# Reading side-chain swaps in a minibinder against MoaE

The target is an archaeal molybdenum cofactor biosynthesis protein, MoaE: MIALRRTRIDVEAVLDTVRRQDAGAVAVFLGTVRADPGVRALDYEVFGPMARAKLREVADAARARFGVLAMSIVHRLGHVPLGEDAVVIACSAPHRAAAFEACAWTMDEVKRIVPIWKSELPPSPAKARARKRRKDRAGPRRPRASPPRRG

The starting minibinder is: GLSKEILDKLVKMYKQMRQIAADYNKKKAENEEKALQEAYKKYNKLLKELDKYMKENNVSSKEAKEEVKRALKKEGLPDKPILLD

Folding the sequences together gives this model.
């Protein structure tokens, strides 16, 4: 399965697409949004037609290179909150070495050739609207503001 | 570390990737099939050139990728397509 989604990824459903009777291993990579300083969430932009084509190329190359039986790549687009999955890669192989190697190699290739770009997101829309109201009374609007962190 | 010449070239190539997507978006309203075909040719050519250039200059280590990432961030470019964390 090759998919670009704007909703939360159902990891169990992705795993089910790669299960095979002749597979002794399934490997999974979850690319999750982690807390870096100044990062509250990520926004994923895409060149959609090219990204889908390149994801298929990567999956086909992984099958040829590692002898993987099935491969699925699902990448999330748009706003991805902290702790949620931005990408899921699942593959099955006869044995675990090929499954793990293909999974890792596939993520590196997705990063290398797939035209999906991430940006750090600004504060929530509610806080951005409240800040806009104050700036409209006080002067020219600035698009970016980071509120103080709360424990 | 990577020389300034190598970093400047890589940054330029990553700017070109985004320009291909931007050009497609401008042209798709007139003829989406033609615009996509043109973008595919340019993108595939650019990927081959980038891969060759990175290979020739040994740009493969985590350290080298982090240097490229910092150079992109300095230019206001997003992290992609070459590297996430």
């Amino acid at each position: 399965m090759i998919a670009l989604r704007r909703t939360r990824i159902d990891v169990e459903a992705v795993l089910d697409t790669v299960r095979r009777q002749d597979a002794g291993a399934v490997a999974v990579f979850l690319g999750t949004v982690r807390a870096d300083p100044g990062v509250r969430a990520l926004d994923y932009e895409v060149f959609g037609p090219m990204a889908r084509a390149k994801l298929r190329e990567v999956a086909d190359a992984a099958r040829a290179r590692f002898g993987v039986l099935a491969m699925s790549i699902v990448h999330r687009l748009g706003h991805v909150p902290l702790g949620e999955d931005a990408v899921v890669i699942a593959c099955s192989a006869p044995h675990r070495a090929a499954a793990f190697e293909a999974c890792a190699w596939t993520m590196d290739e997705v990063k290398r050739i797939v035209p999906i770009w991430k940006s750090e997101l600004p504060p929530s829309p509610a806080k951005a609207r409240a800040r806009k109201r104050r700036k409209d009374r006080a002067g020219p609007r600035r698009p970016r503001a980071s509120p103080p962190r709360r424990g | 570390g990577l020389s300034k010449e190598i970093l400047d070239k890589l940054v330029k190539m990553y700017k070109q990737m985004r320009q291909i997507a931007a050009d497609y978006n401008k042209k798709k309203a007139e003829n989406e099939e033609k615009a996509l075909q043109e973008a595919y040719k340019k993108y595939n050519k650019l990927l081959k050139e980038l891969d060759k250039y990175m290979k020739e200059n040994n740009v493969s280590s985590k350290e080298a990728k982090e240097e490229v990432k910092r150079a992109l961030k300095k230019e206001g470019l997003p992290d992609k397509p070459i590297l996430l964390d």

The site on the target combines a strand surface (Glu45, Trp117, Lys118), loop residues Phe47 and Pro115, and helical stretches around Pro49 to Glu57 and Val110 to Ile113. The binder meets it with two helices and a C-terminal loop. All structures and effects on binding here are computed, and none has been tested experimentally.

## 1. Arg18Leu

Arg18, in the binder's first helix, forms a salt bridge with target Glu45 and rests against Trp117. The swap is predicted to be harmful, and the mutant has no reliable pose. Leucine keeps some greasy surface but probably misses arginine's reach and charge.

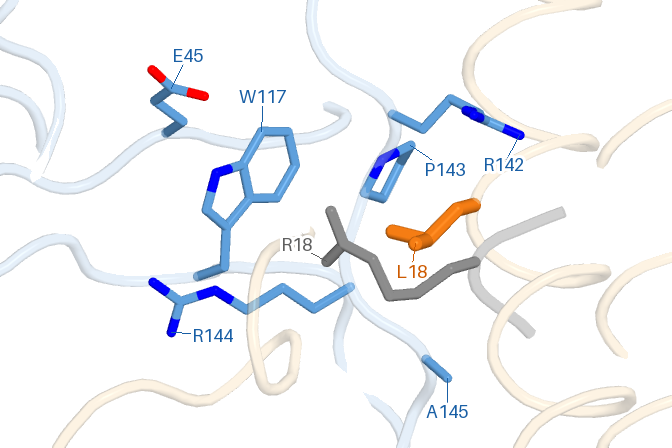
Arg18Leu near target Glu45 and Trp117, with the old side chain gray, the new one orange and target residues blue. Here and below, any dashes link polar atoms that lie close in one sampled model; the text follows the consensus of the predictions, so the two can differ.

## 2. Leu83Arg

Leu83, in the binder's loop, only grazes target Lys111. Arginine here is predicted to be harmful. No dependable pose emerges, possibly because a positive charge is unwelcome near the target's Lys111 and Arg112.

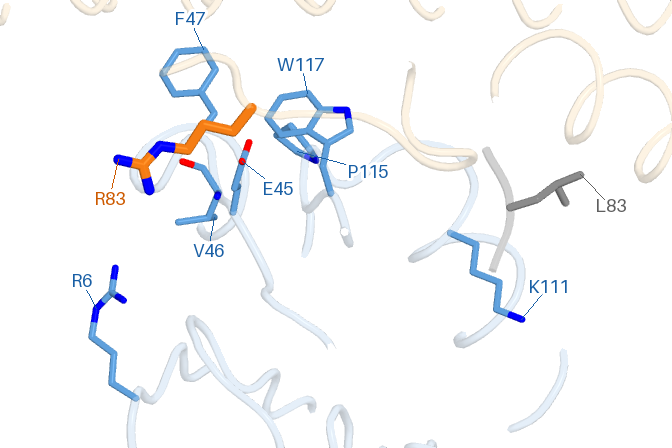
Leu83Arg with target residues including Lys111, Pro115 and Trp117.

## 3. Tyr40Ile/Tyr43Met/Pro78Val/Lys80Met

Both tyrosines, in the second helix, touch target Met50. Tyr43 also contacts Lys54 and Pro115 and hydrogen-bonds to the Ile113 backbone, while the binder's Pro78 and Lys80 lie against Trp117. The combination is predicted to be very harmful, leaving the pose uncertain. Losing the aromatic rings is a plausible cause, but no single swap can be blamed from this mutant.

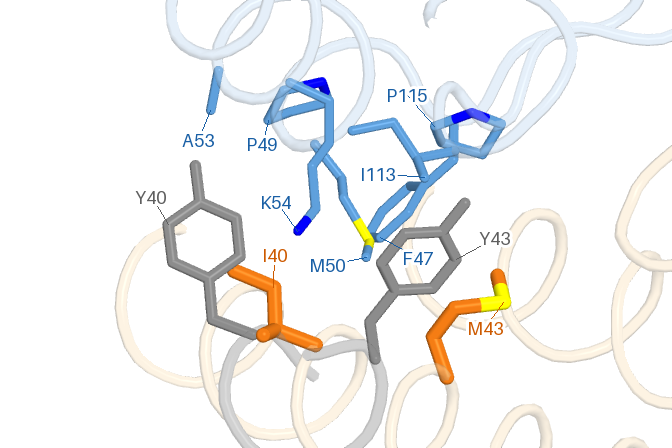
Tyr40Ile and Tyr43Met near target Met50, Lys54, Ile113 and Pro115.

## 4. Ala22Glu

Ala22, in the first helix, has no lasting contact with the target. The swap is predicted to be helpful and is carried forward. Glu22 makes no steady contact either, but binder Tyr40 gains a hydrogen bond to target Glu57, and binder Ile82 settles against Lys111. The effect seems indirect, and the contacts do not show how it arises.

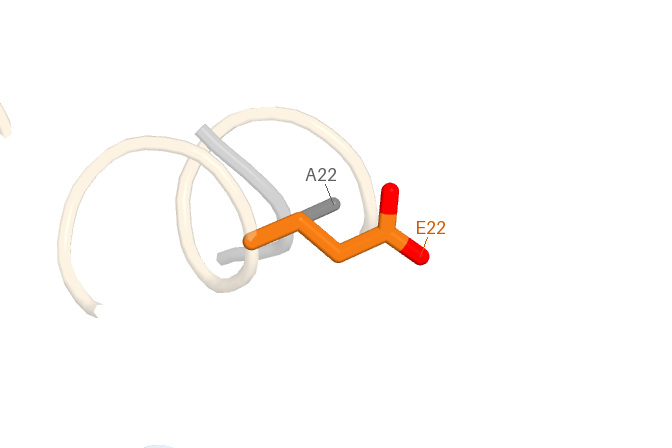
Ala22Glu, with no target residue close enough to draw.

## 5. Asn25Asp

Asn25, about a turn further along, also lacks a steady partner. Aspartate is predicted to be helpful, so it joins Glu22 in the best design so far. It still makes no firm contact. Binder Tyr40 trades its Glu57 bond for packing on Ala53, and binder Asp85 switches its salt bridge from Lys118 to Lys111. These exchanges offer no clear explanation.

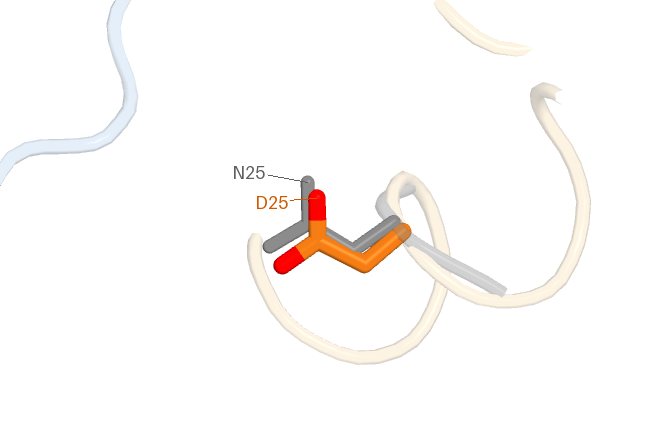
Asn25Asp, with no target residue within drawing range.

## 6. Leu83Met

In the best design so far, Leu83 leans on target Arg112. Methionine is predicted to be helpful and is kept. The pose shifts, with Met83 contacting both Arg112 and Ile113 and making a backbone hydrogen bond to Lys111. Binder Lys80 takes over from Asp79 in bonding to the Lys118 backbone, and Tyr40 regains Glu57. A flexible, uncharged side chain probably seats the loop better, although Asp79 ends up near the like-charged target Glu45.

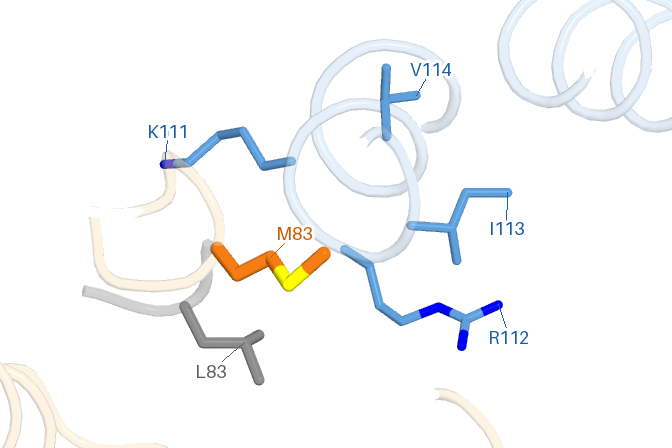
Leu83Met beside target Lys111, Arg112, Ile113 and Val114.

## 7. Ile20Met

Ile20, in the first helix, just brushes target Phe47. This swap is predicted to be very harmful. Met20 finds no steady partner and the binder moves, gaining some contacts but separating its Met17 from Trp117, Tyr24 from Phe47 and Leu36 from Pro49. Isoleucine may help position the helix, since its own contact seems too slight to explain the loss.

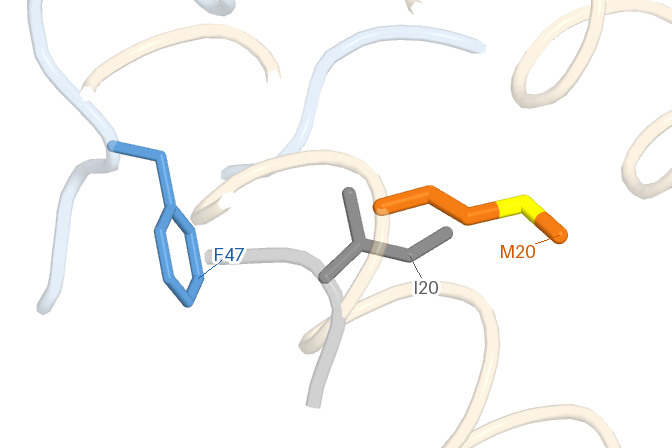
Ile20Met next to target Phe47.

## 8. Arg18Glu

Arg18 now rests on target Trp117 without a steady salt bridge. Reversing its charge is predicted to be very harmful, and the pose becomes unreliable. Glutamate likely covers the indole ring less well and brings negative charge toward target Glu45.

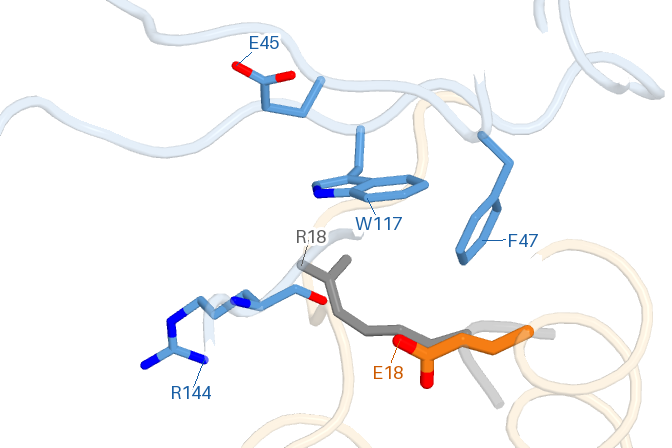
Arg18Glu near target Glu45, Phe47 and Trp117.

## 9. Asp25Asn/Lys28Arg/Asp79Arg/Asp85Ala

Binder Asp25 and Lys28 have no steady partners. Asp79 sits near target Glu45 and hydrogen-bonds to Ser119, while Asp85 touches Lys111 and pairs with Lys118. Together the swaps are predicted to be very harmful, with no trustworthy pose. They undo an earlier gain, remove a salt bridge and make the binder more positive, and any of these could contribute.

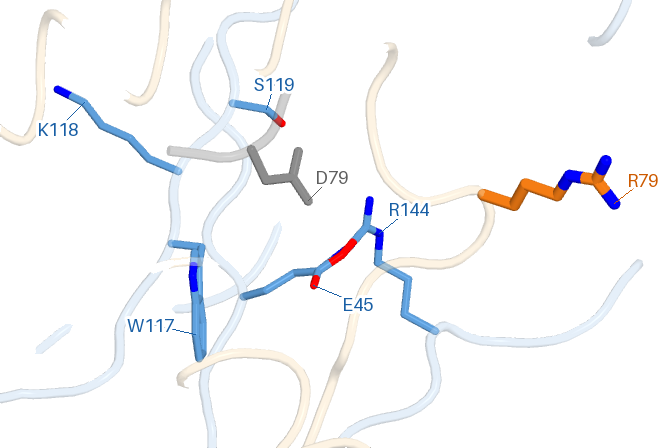
Asp79Arg near target Glu45, Trp117, Lys118 and Ser119.

## 10. Leu36His

Leu36, in the second helix, lies against target Pro49. Histidine is predicted to be very harmful. It still reaches Pro49, but the pose shifts, and the binder loses both Met17's contact with Trp117 and Lys80's backbone bond to Lys118. A rigid, polar ring may fit this spot poorly enough to disturb distant contacts.

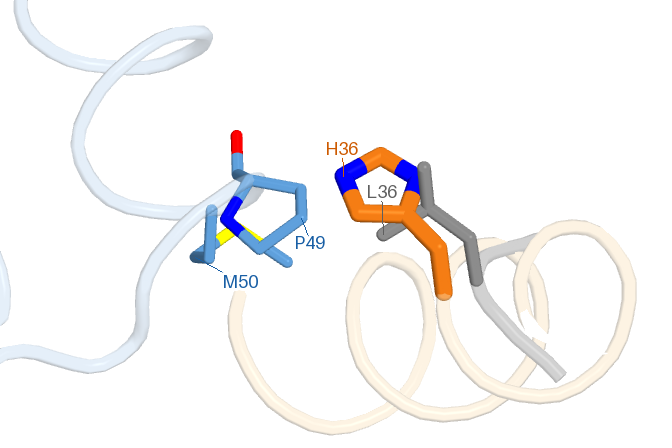
Leu36His beside target Pro49 and Met50.

## 11. Arg18Val

This mutant puts a short, branched side chain in place of the arginine lying on target Trp117. It is predicted to be very harmful. Val18 touches Phe47 and Trp117 in a shifted pose, so simply reaching the rings is not enough. With leucine and glutamate also faring badly, the position appears to need both length and positive charge.

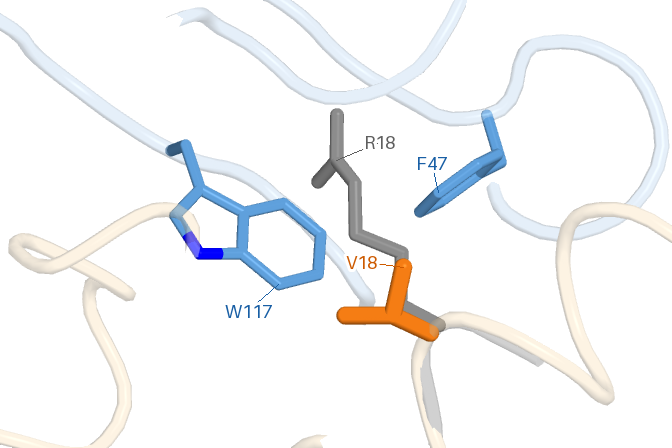
Arg18Val with target Phe47 and Trp117.

## 12. Tyr43Met

Tyr43 sits among target Met50, Lys54 and Pro115 and bonds to the Ile113 backbone. Methionine alone is predicted to be very harmful, and no convincing pose remains. It offers neither a flat ring nor a hydroxyl, so this swap may have been enough to sink mutant 3.

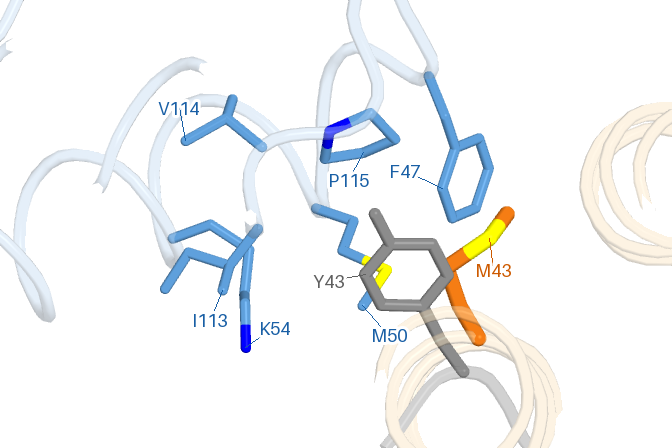
Tyr43Met among target Met50, Lys54, Ile113 and Pro115.

## 13. Tyr43Val

Here the same tyrosine, with its packing and its bond to target Ile113, gives way to valine. The change is predicted to be very harmful. Val43 touches Phe47 and Met50 but misses Lys54, Pro115 and Ile113, and binder Met83 also loses Ile113. Valine is probably too short to span the site.

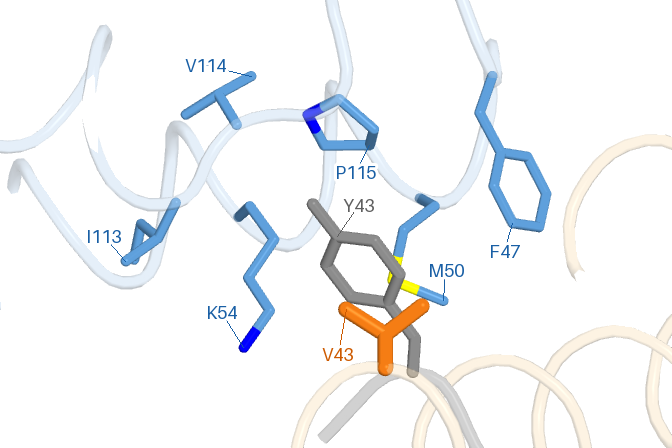
Tyr43Val with target Phe47, Met50, Lys54, Ile113 and Pro115.

## 14. Tyr40Phe

Tyr40 lies on target Met50 and hydrogen-bonds to Glu57. Removing just its hydroxyl is predicted to be very harmful. Phe40 contacts Met50, Ala53 and Lys54 in a shifted pose, but cannot bond to Glu57. That loss is the obvious suspect, though mutant 5 improved while giving up the bond, so it may not be the whole story.

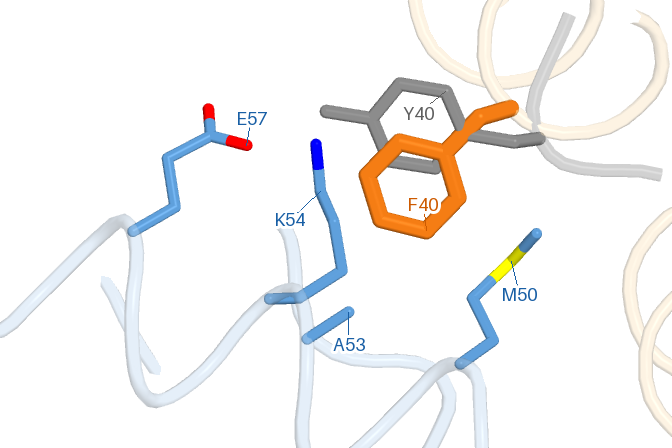
Tyr40Phe near target Met50, Ala53, Lys54 and Glu57.

## 15. Tyr43Ile

Isoleucine replaces the ring that spans target Met50, Lys54 and Pro115. It is predicted to be very harmful, and the binder cannot be placed with confidence. As with methionine and valine, hydrophobicity apparently cannot substitute for tyrosine's shape and its bond to the Ile113 backbone.

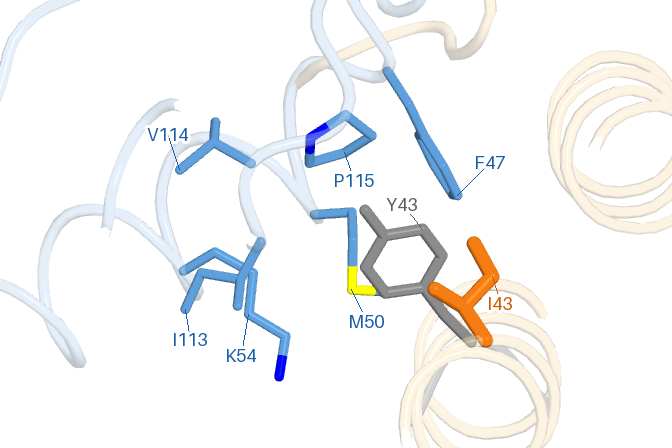
Tyr43Ile among target Met50, Lys54, Ile113 and Pro115.

## 16. Gln16Glu/Leu36Ala/Asp79Ser/Lys80Ser

Binder Gln16 has no steady partner, and Leu36 touches target Pro49. Asp79 bonds to Ser119 but lies near Glu45, and Lys80 pairs with the Lys118 backbone. The set is predicted to be helpful and is kept.

Ser79 hydrogen-bonds to Glu45 and contacts Trp117 and Lys118, while Ser80 preserves the backbone bond. Glu16 and Ala36 make no steady contacts. The pose shifts, bringing binder Arg18 and Glu22 onto Phe47. Replacing a repulsion with a hydrogen bond at position 79 is an attractive explanation, but none of these swaps was tried alone.

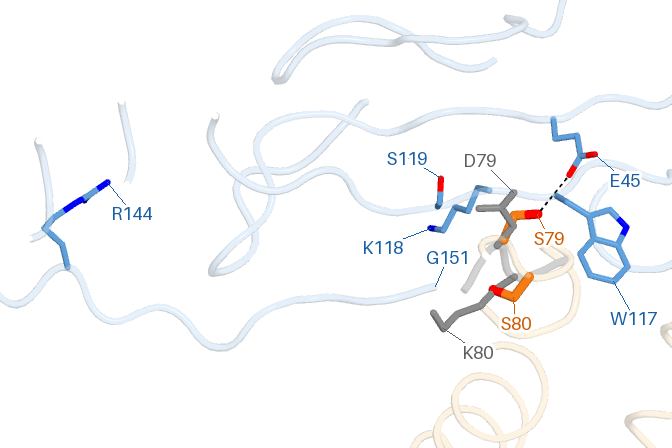
Asp79Ser and Lys80Ser near target Glu45, Trp117, Lys118 and Ser119.

## What this target wants

Mutant 16 is the best design overall, and is predicted to bind far better than the start. Its confidently modeled complex includes Gln16Glu/Ala22Glu/Asn25Asp/Leu36Ala/Asp79Ser/Lys80Ser/Leu83Met.

The final sequence is: GLSKEILDKLVKMYKEMRQIAEDYDKKKAENEEKAAQEAYKKYNKLLKELDKYMKENNVSSKEAKEEVKRALKKEGLPSSPIMLD

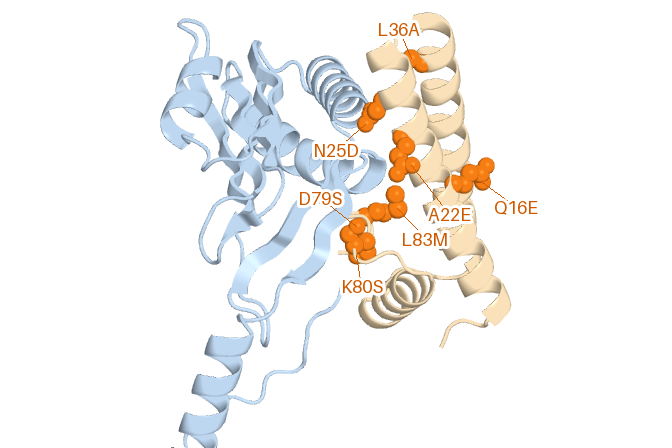
The final complex, with the target pale blue, the binder pale orange and side chains that differ from the start as orange spheres.

The predictions favor keeping Arg18, which pairs with target Glu45 and lies on Phe47 and Trp117. They also favor tyrosines at 40 and 43, with rings against Met50 and Lys54 and hydrogen bonds to Glu57 and the Ile113 backbone, respectively.

Acidic residues are favored at binder positions 22 and 25. In the final pose both reach target Phe47, and Asp25 bonds to the backbone of Gly48 and Met50, although neither had a steady contact when introduced.

In the binder's loop, the favored arrangement has backbone bonds to target Lys111, Ile116 and Lys118, a flexible, uncharged Met83 against Arg112, and Asp85 paired with Lys118. A small polar residue at 79 looks well suited to Glu45, though the evidence comes from a combined mutant.

The models argue against aliphatic residues at 43, phenylalanine at 40, shorter or acidic residues at 18, arginine at 83, histidine at 36 and methionine at 20.